Substitutions in a minibinder against UPF0346 protein FD40_GL000604

The target was the UPF0346 protein FD40_GL000604 from Bacilli.

Target sequence: MRQSFYQYLMTLRNPDSHTMIAEFANNAFNDQYFPKQMQDYEELSNYLELNGSYLPNMDVFDEAYRMYLDKMN

Starting minibinder sequence: MTEKSKKLIPEAKEEFEELKAFVEEQAAKGNITYAEAHGLGAGIYNVFWDLMDPDDRDELALVLIDRMREFRKIMAAN

The two are predicted to dock like this:
Amino acid sequence: MRQSFYQYLMTLRNPDSHTMIAEFANNAFNDQYFPKQMQDYEELSNYLELNGSYLPNMDVFDEAYRMYLDKMN
Amino acid sequence: MTEKSKKLIPEAKEEFEELKAFVEEQAAKGNITYAEAHGLGAGIYNVFWDLMDPDDRDELALVLIDRMREFRKIMAAN
């Protein structure tokens, strides 16, 4: 069973970390509408473009998603 | 990767290069937002996504990721 992007992202939460990835994970945790079962990059990207005001820029999401793909393979 | 997907990836890259040229032109004129460019890229992505085997869609995602980064650079430059 392939882990969802959200499940992976939650493993990156670190309340003591100042990295942009950890902050993304923390904010996504608090985002009640995050599509937690979604795996497709385009669908996640579209959600975050519309609803992801907590991201400093989409490069942070792109980095996290690439890490996710590396983990899944 | 399937042989079908191996042929489709270069075709997708070619479509994205054509879109990149269009986005560069429109951005220089102030005629396009990043959201609009993203939507156009999503259209290309979705056509190829439907054609590709599910196990090979990660490779298509990597192509889209690279293209979206280029669009953000284009928007930042204009």

All structures and outcomes described here were computed predictions, not measurements.

Step 1. The binder substitution p.Arg72Asp, in helix 3, was disfavored by the calculation relative to the starting design. It replaced a long, positive side chain with a short, negative one. Neither sequence could be placed reliably on the target, so no contact could account for the difference.

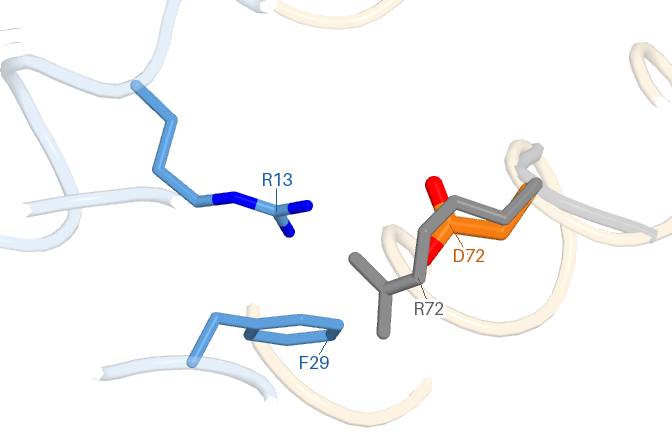
Binder p.Arg72Asp near target Arg13 and Phe29, with the earlier binder superposed on the new pose (old side chain gray, new one orange, target residues blue). Throughout, dashed lines are the polar contacts of just the one model drawn; only those that persist from model to model count as bonds in the text.

Step 2. The opposite charge reversal, p.Asp58Lys in binder helix 3, came out behind in the prediction. The binding mode was uncertain with either aspartate or lysine, leaving the result unexplained, and the starting sequence remained the working design.

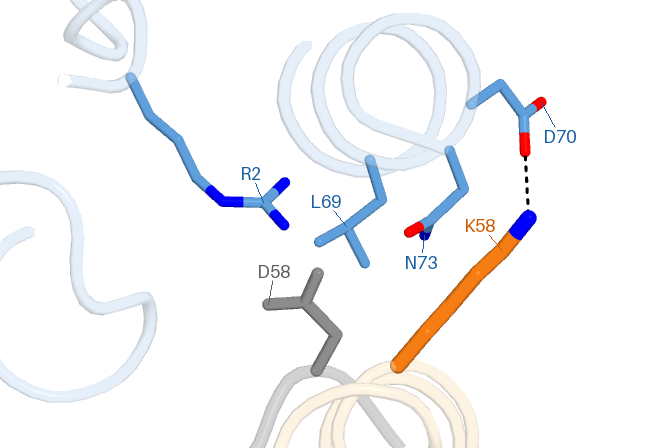
Binder p.Asp58Lys with target Arg2, Leu69, Asp70 and Asn73.

Step 3. With p.Tyr45Met in binder helix 2, predicted binding was weaker. An aromatic ring and its hydroxyl gave way to a flexible, nonpolar chain, but neither model was dependable enough to assign contacts. The tyrosine was kept.

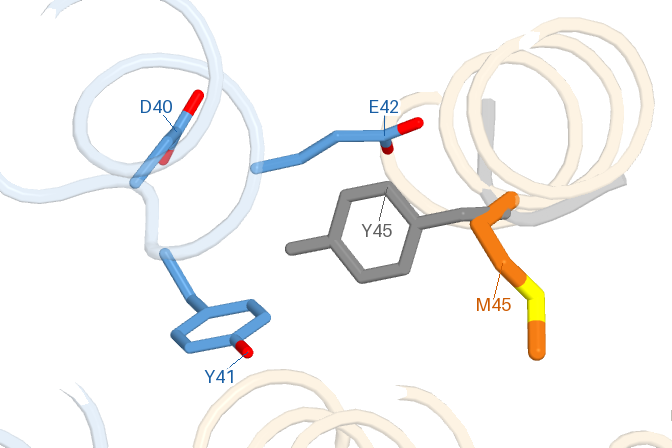
Binder p.Tyr45Met with target Asp40, Tyr41 and Glu42.

Step 4. The paired substitutions p.Leu64Ala and p.Ile65Val were disfavored by the calculation. Both shortened hydrophobic side chains in binder helix 3, reducing the surface available for packing. The binder's placement stayed unresolved, and neither change was retained.

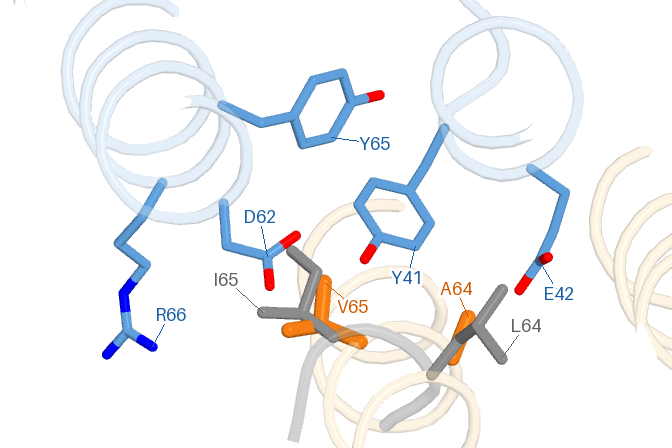
Binder p.Leu64Ala and p.Ile65Val with target Tyr41, Glu42, Asp62, Tyr65 and Arg66.

Step 5. When p.Asn46Tyr and p.Trp49Arg were introduced into binder helix 2, the modelled interaction got stronger. The complex now had a credible arrangement, in which binder Tyr46 lay against target Glu42 and binder Arg49 formed salt bridges with target Asp40 and Glu43. Arginine plausibly suited this acidic patch better than neutral tryptophan, while tyrosine offered a broader packing surface than asparagine. Their separate contributions were not tested, and both entered the working design.

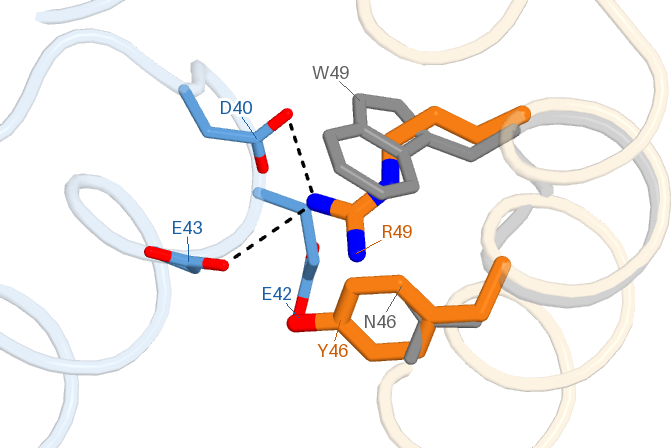
Binder p.Asn46Tyr and p.Trp49Arg with target Asp40, Glu42 and Glu43.

Step 6. The substitution p.Asp66Trp, in binder helix 3, came out far behind the working design in the prediction. Binder Asp66 had formed a salt bridge with target Arg66, whereas the variant had no reliable placement. Exchanging a complementary charge for a bulky ring may have been responsible, and the aspartate stayed.

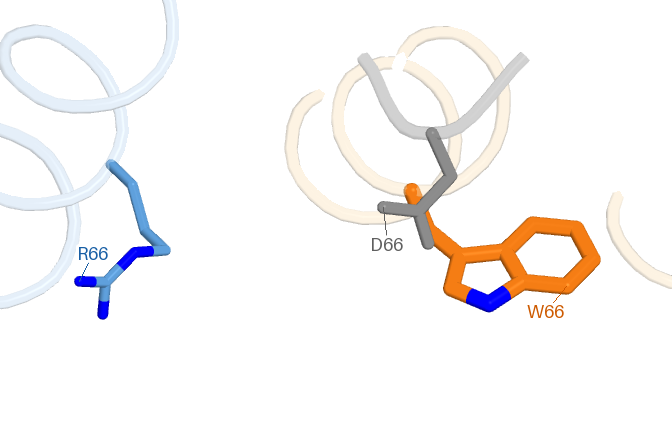
Binder p.Asp66Trp with target Arg66.

Step 7. Together, p.His38Glu and p.Tyr45Arg in binder helix 2 and p.Arg72Tyr in helix 3 made predicted binding much weaker. Previously, binder His38 had hydrogen-bonded to target Glu42, and binder Tyr45 had rested on target Asp40 and Glu42, hydrogen-bonding to the former. Binder Arg72 had lain against target Met58 and formed salt bridges with target Asp59 and Asp62. The variant could not be positioned with confidence and was dropped. A glutamate facing target Glu42 could have been repelled, but the loss could not be assigned to one substitution.

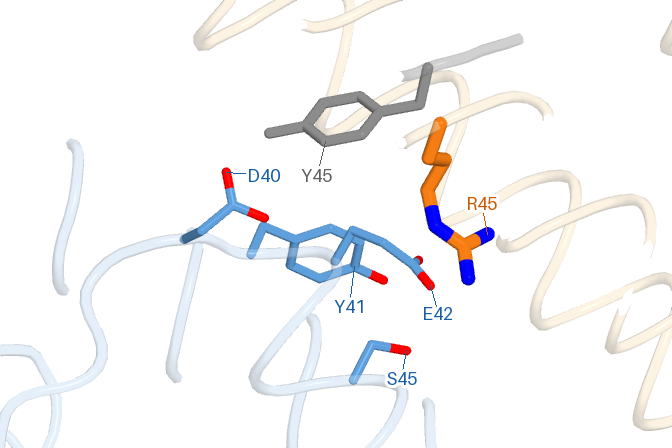
Binder p.Tyr45Arg with target Asp40, Tyr41, Glu42 and Ser45, the variant superposed on the earlier design's pose.

Step 8. With p.Ile65Met in binder helix 3, predicted binding was much stronger. The isoleucine had contacted target Tyr41, Asp62 and Arg66. Methionine kept the first two and reached target Tyr65 in place of Arg66, while binder Ala61 gained a contact with target Tyr41. The longer, unbranched chain probably adapted better to the two aromatic rings, letting the helix settle against them. It was carried forward.

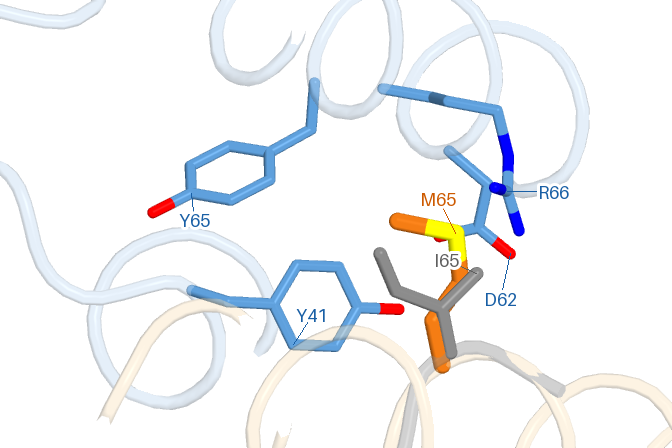
Binder p.Ile65Met with target Tyr41, Asp62, Tyr65 and Arg66.

Step 9. The combination of p.Tyr45Val and p.Arg49Glu in binder helix 2 was strongly disfavored by the calculation. No trustworthy binding mode remained. Valine lacked the hydroxyl and ring with which binder Tyr45 had engaged target Asp40 and Glu42, and glutamate put a negative charge where binder Arg49 had paired with target Asp40 and Glu43. Either change could have contributed, and both were discarded.

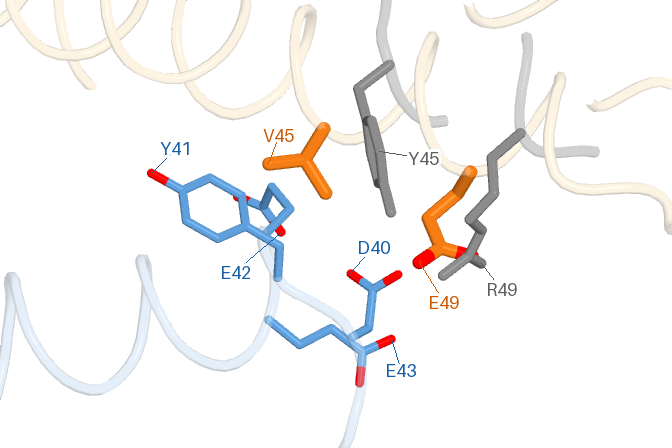
Binder p.Tyr45Val and p.Arg49Glu with target Asp40, Tyr41, Glu42 and Glu43, the variant superposed on the earlier design's pose.

Step 10. The substitution p.Arg72Glu, in binder helix 3, left predicted binding essentially unchanged. The arginine's contact with target Met58 and its salt bridges to target Asp59 and Asp62 were lost, and the glutamate sat near the similarly charged target Glu49. However, binder Arg69 gained a salt bridge with that same Glu49 and a hydrogen bond to target Tyr41, which may have compensated. The working design kept Arg72.

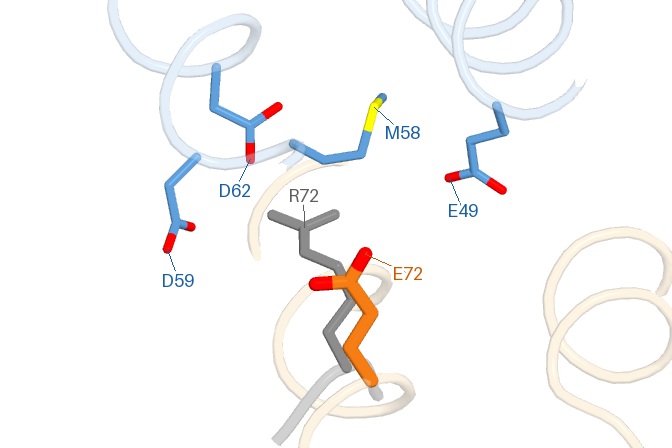
Binder p.Arg72Glu with target Glu49, Met58, Asp59 and Asp62.

Step 11. After p.Asp58Trp in binder helix 3, the modelled interaction got weaker. The aspartate had formed a salt bridge with target Arg2 and rested against target Leu69, whereas tryptophan only grazed target Leu69 and Asn73. The larger ring apparently supplied too little packing to replace the charge pair, and it was not adopted.

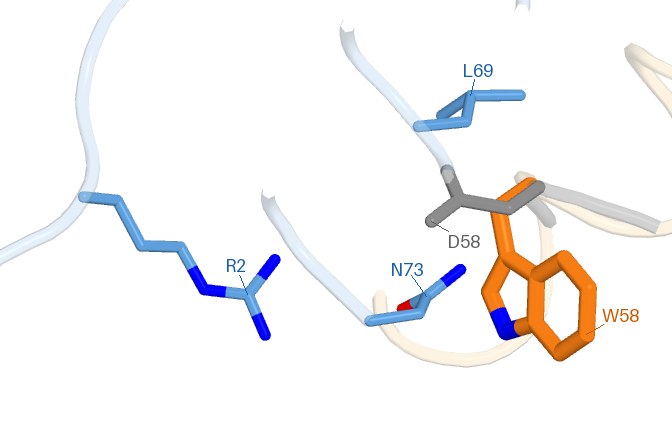
Binder p.Asp58Trp with target Arg2, Leu69 and Asn73.

Step 12. The substitution p.Gly41Ala, in binder helix 2, came out ahead in the prediction. Neither residue made persistent contact with the target, but nearby binder His38 gained a hydrogen bond and packing with target Glu49. Alanine favors helical structure more than glycine does, so the benefit may have come indirectly from a steadier helix. Ala41 joined the working design.

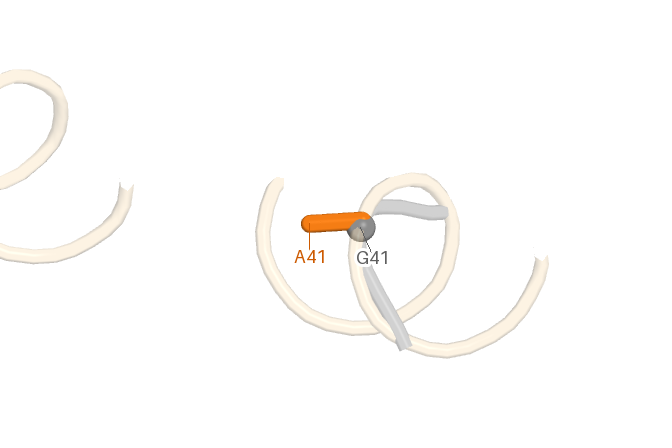
Binder p.Gly41Ala, with no target residue close enough to be drawn.

Step 13. A variant carrying p.Tyr34Asn in binder helix 2 with p.Asp58Leu and p.Met65Leu in helix 3 came out far behind in the prediction. Binder Tyr34 had packed against and hydrogen-bonded to target Glu49, and binder Asp58 had paired with target Arg2. Binder Met65 by then touched target Tyr41, Asp62, Tyr65 and Arg66. The variant had no dependable placement and was set aside. Shorter reach, lost charge and added branching, respectively, were all possible causes.

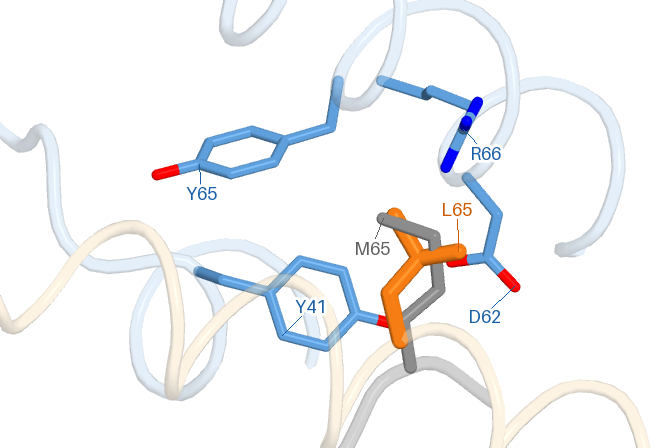
Binder p.Met65Leu with target Tyr41, Asp62, Tyr65 and Arg66.

Step 14. With p.Leu62Glu in binder helix 3, predicted binding was much weaker. Both side chains lay against target Leu69, so the contacts alone did not explain the loss. One possibility was the cost of partly burying a carboxylate against a nonpolar neighbor. Binder Leu62 was retained.

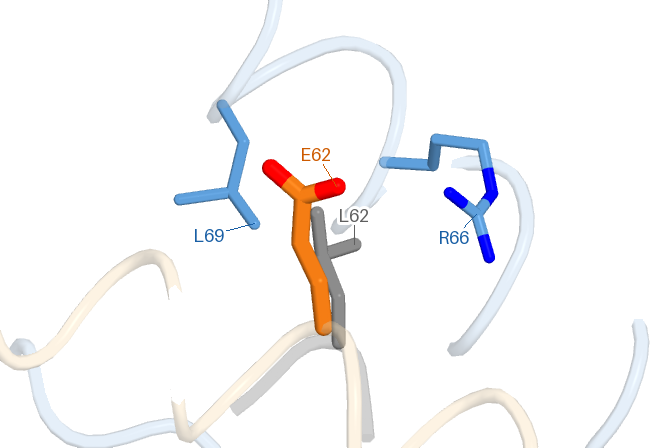
Binder p.Leu62Glu with target Arg66 and Leu69.

Step 15. The substitution p.Asp58Asn, in binder helix 3, was disfavored by the calculation. Asparagine preserved the contact with target Leu69 but lost the salt bridge to target Arg2. Because size hardly changed, the result pointed to a role for the negative charge, consistent with the lysine and tryptophan variants at this position. The working design kept Asp58.

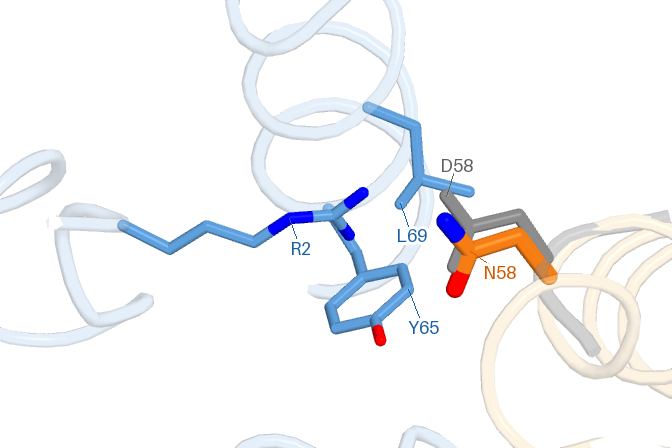
Binder p.Asp58Asn with target Arg2, Tyr65 and Leu69.

Step 16. When p.Ala42Leu in binder helix 2 was combined with p.Leu62Ile in helix 3, the modelled interaction got much weaker. Binder Ala42 had sat against target Glu42, and binder Leu62 against target Leu69, but the variant's position was uncertain. Leucine may have crowded the first site, or isoleucine's branching near the backbone may have fitted the second poorly. Neither was carried forward.

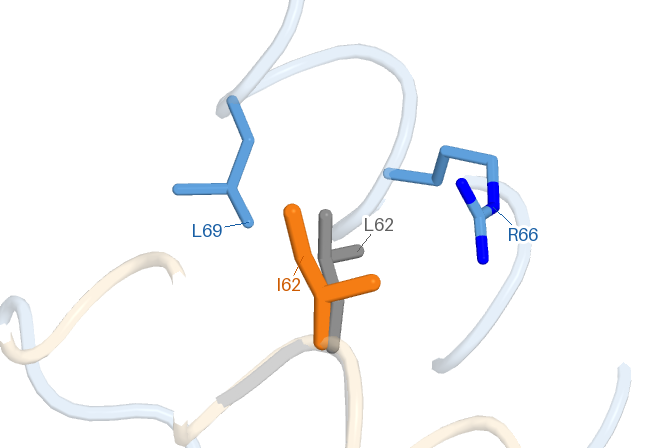
Binder p.Leu62Ile with target Arg66 and Leu69.

Step 17. The substitution p.Tyr45Lys, in binder helix 2, was strongly disfavored by the calculation. Lysine still touched target Glu42, but gave up the tyrosine's contacts with target Asp40 and hydrogen-bonded to target Ser45 and Asn46 instead. Binder Tyr46 gained contacts with target Asn46, as did binder Arg49 with target Glu42. Meanwhile, binder Tyr34 lost its packing against target Glu49, and target Glu42 lost its hydrogen bond with binder His38 and its contact with binder Ala42. This suggested that the tyrosine helped seat the whole helix in a way a positive charge could not, even on an acidic surface. Binder Tyr45 stayed.

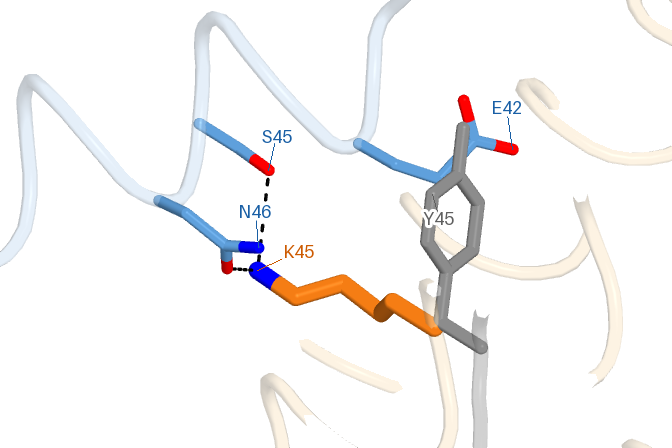
Binder p.Tyr45Lys with target Glu42, Ser45 and Asn46, the earlier binder superposed on the new pose.

Step 18. With p.Ala61Ile in binder helix 3, the design came out far behind in the prediction. Isoleucine kept the alanine's contact with target Tyr41 and added target Tyr65. On helix 2, however, binder His38 lost its packing against target Glu49, and binder Arg49 lost its salt bridge to target Glu43. The extra bulk may have shifted the binder enough to disturb these distant contacts, and the alanine was kept.

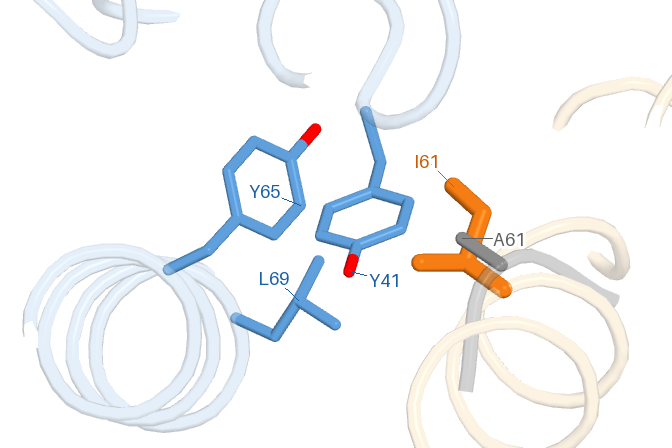
Binder p.Ala61Ile with target Tyr41, Tyr65 and Leu69.

Step 19. The combination of p.His38Arg in binder helix 2, p.Met52Leu in a loop and p.Met68Phe in helix 3 was favored by the calculation. Binder His38 had hydrogen-bonded to target Glu42 and Glu49. Arginine formed salt bridges with both, kept the packing against target Asn46 and Glu49, and added a hydrogen bond and packing with target Ser45. Binder Phe68 rested against target Tyr41, which the methionine had only brushed, while binder position 52 made no lasting target contact before or after. Charge pairing and aromatic packing were both plausible contributors, although no substitution was tested alone. All three were retained.

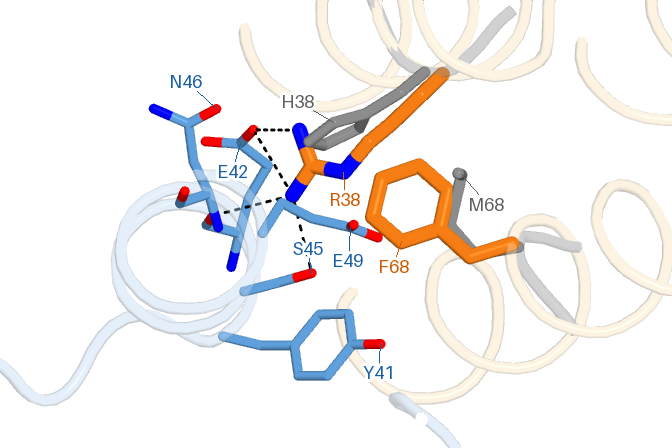
Binder p.His38Arg and p.Met68Phe with target Tyr41, Glu42, Ser45, Asn46 and Glu49.

The design from step 19 was the best overall, with a confidently modelled interface and much stronger predicted binding than the starting design. It carried p.His38Arg, p.Gly41Ala, p.Asn46Tyr, p.Trp49Arg, p.Met52Leu, p.Ile65Met and p.Met68Phe.

Final minibinder sequence: MTEKSKKLIPEAKEEFEELKAFVEEQAAKGNITYAEARGLAAGIYYVFRDLLDPDDRDELALVLMDRFREFRKIMAAN

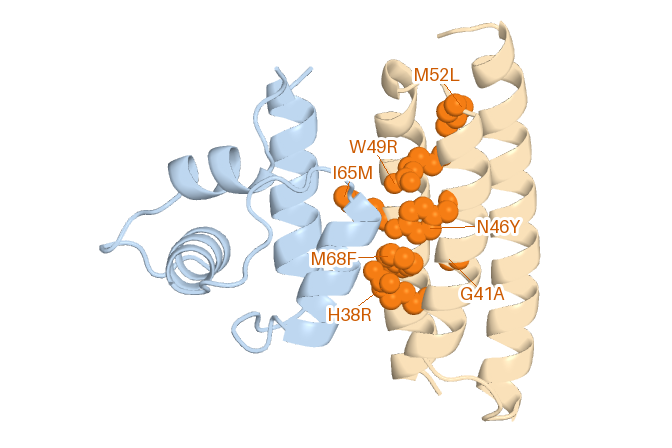
The whole final complex, with the target in pale blue, the binder in pale orange and side chains that differ from the start as orange spheres.

Overall, the predictions favored a binder whose helix 2 met the target's acidic surface with arginines and tyrosines. Binder Arg38 paired with target Glu42 and Glu49, and binder Arg49 with target Asp40 and Glu43. Binder Tyr34, Tyr45 and Tyr46 supplied packing and hydrogen bonds along the same surface, with a small Ala42 among them. Alanine was preferred to glycine at binder position 41, despite making no steady target contact.

On helix 3, the predictions favored nonpolar side chains of suitable size around target Tyr41, Tyr65 and Leu69. The clearest preferences were for a flexible methionine at binder position 65, a small alanine at 61 and leucine over glutamate at 62, with binder Leu64 and Phe68 completing the packing. Aspartates were favored at binder positions 58 and 66, near target Arg2 and Arg66, although only the first salt bridge was present in the final model. Binder Arg72 paired with target Asp59 and Asp62, but glutamate served about as well there. The calculations argued against adding bulk at binder position 61, placing an acid at 62, removing the negative charge at 58, putting tryptophan at 66 or replacing the tyrosine at 45.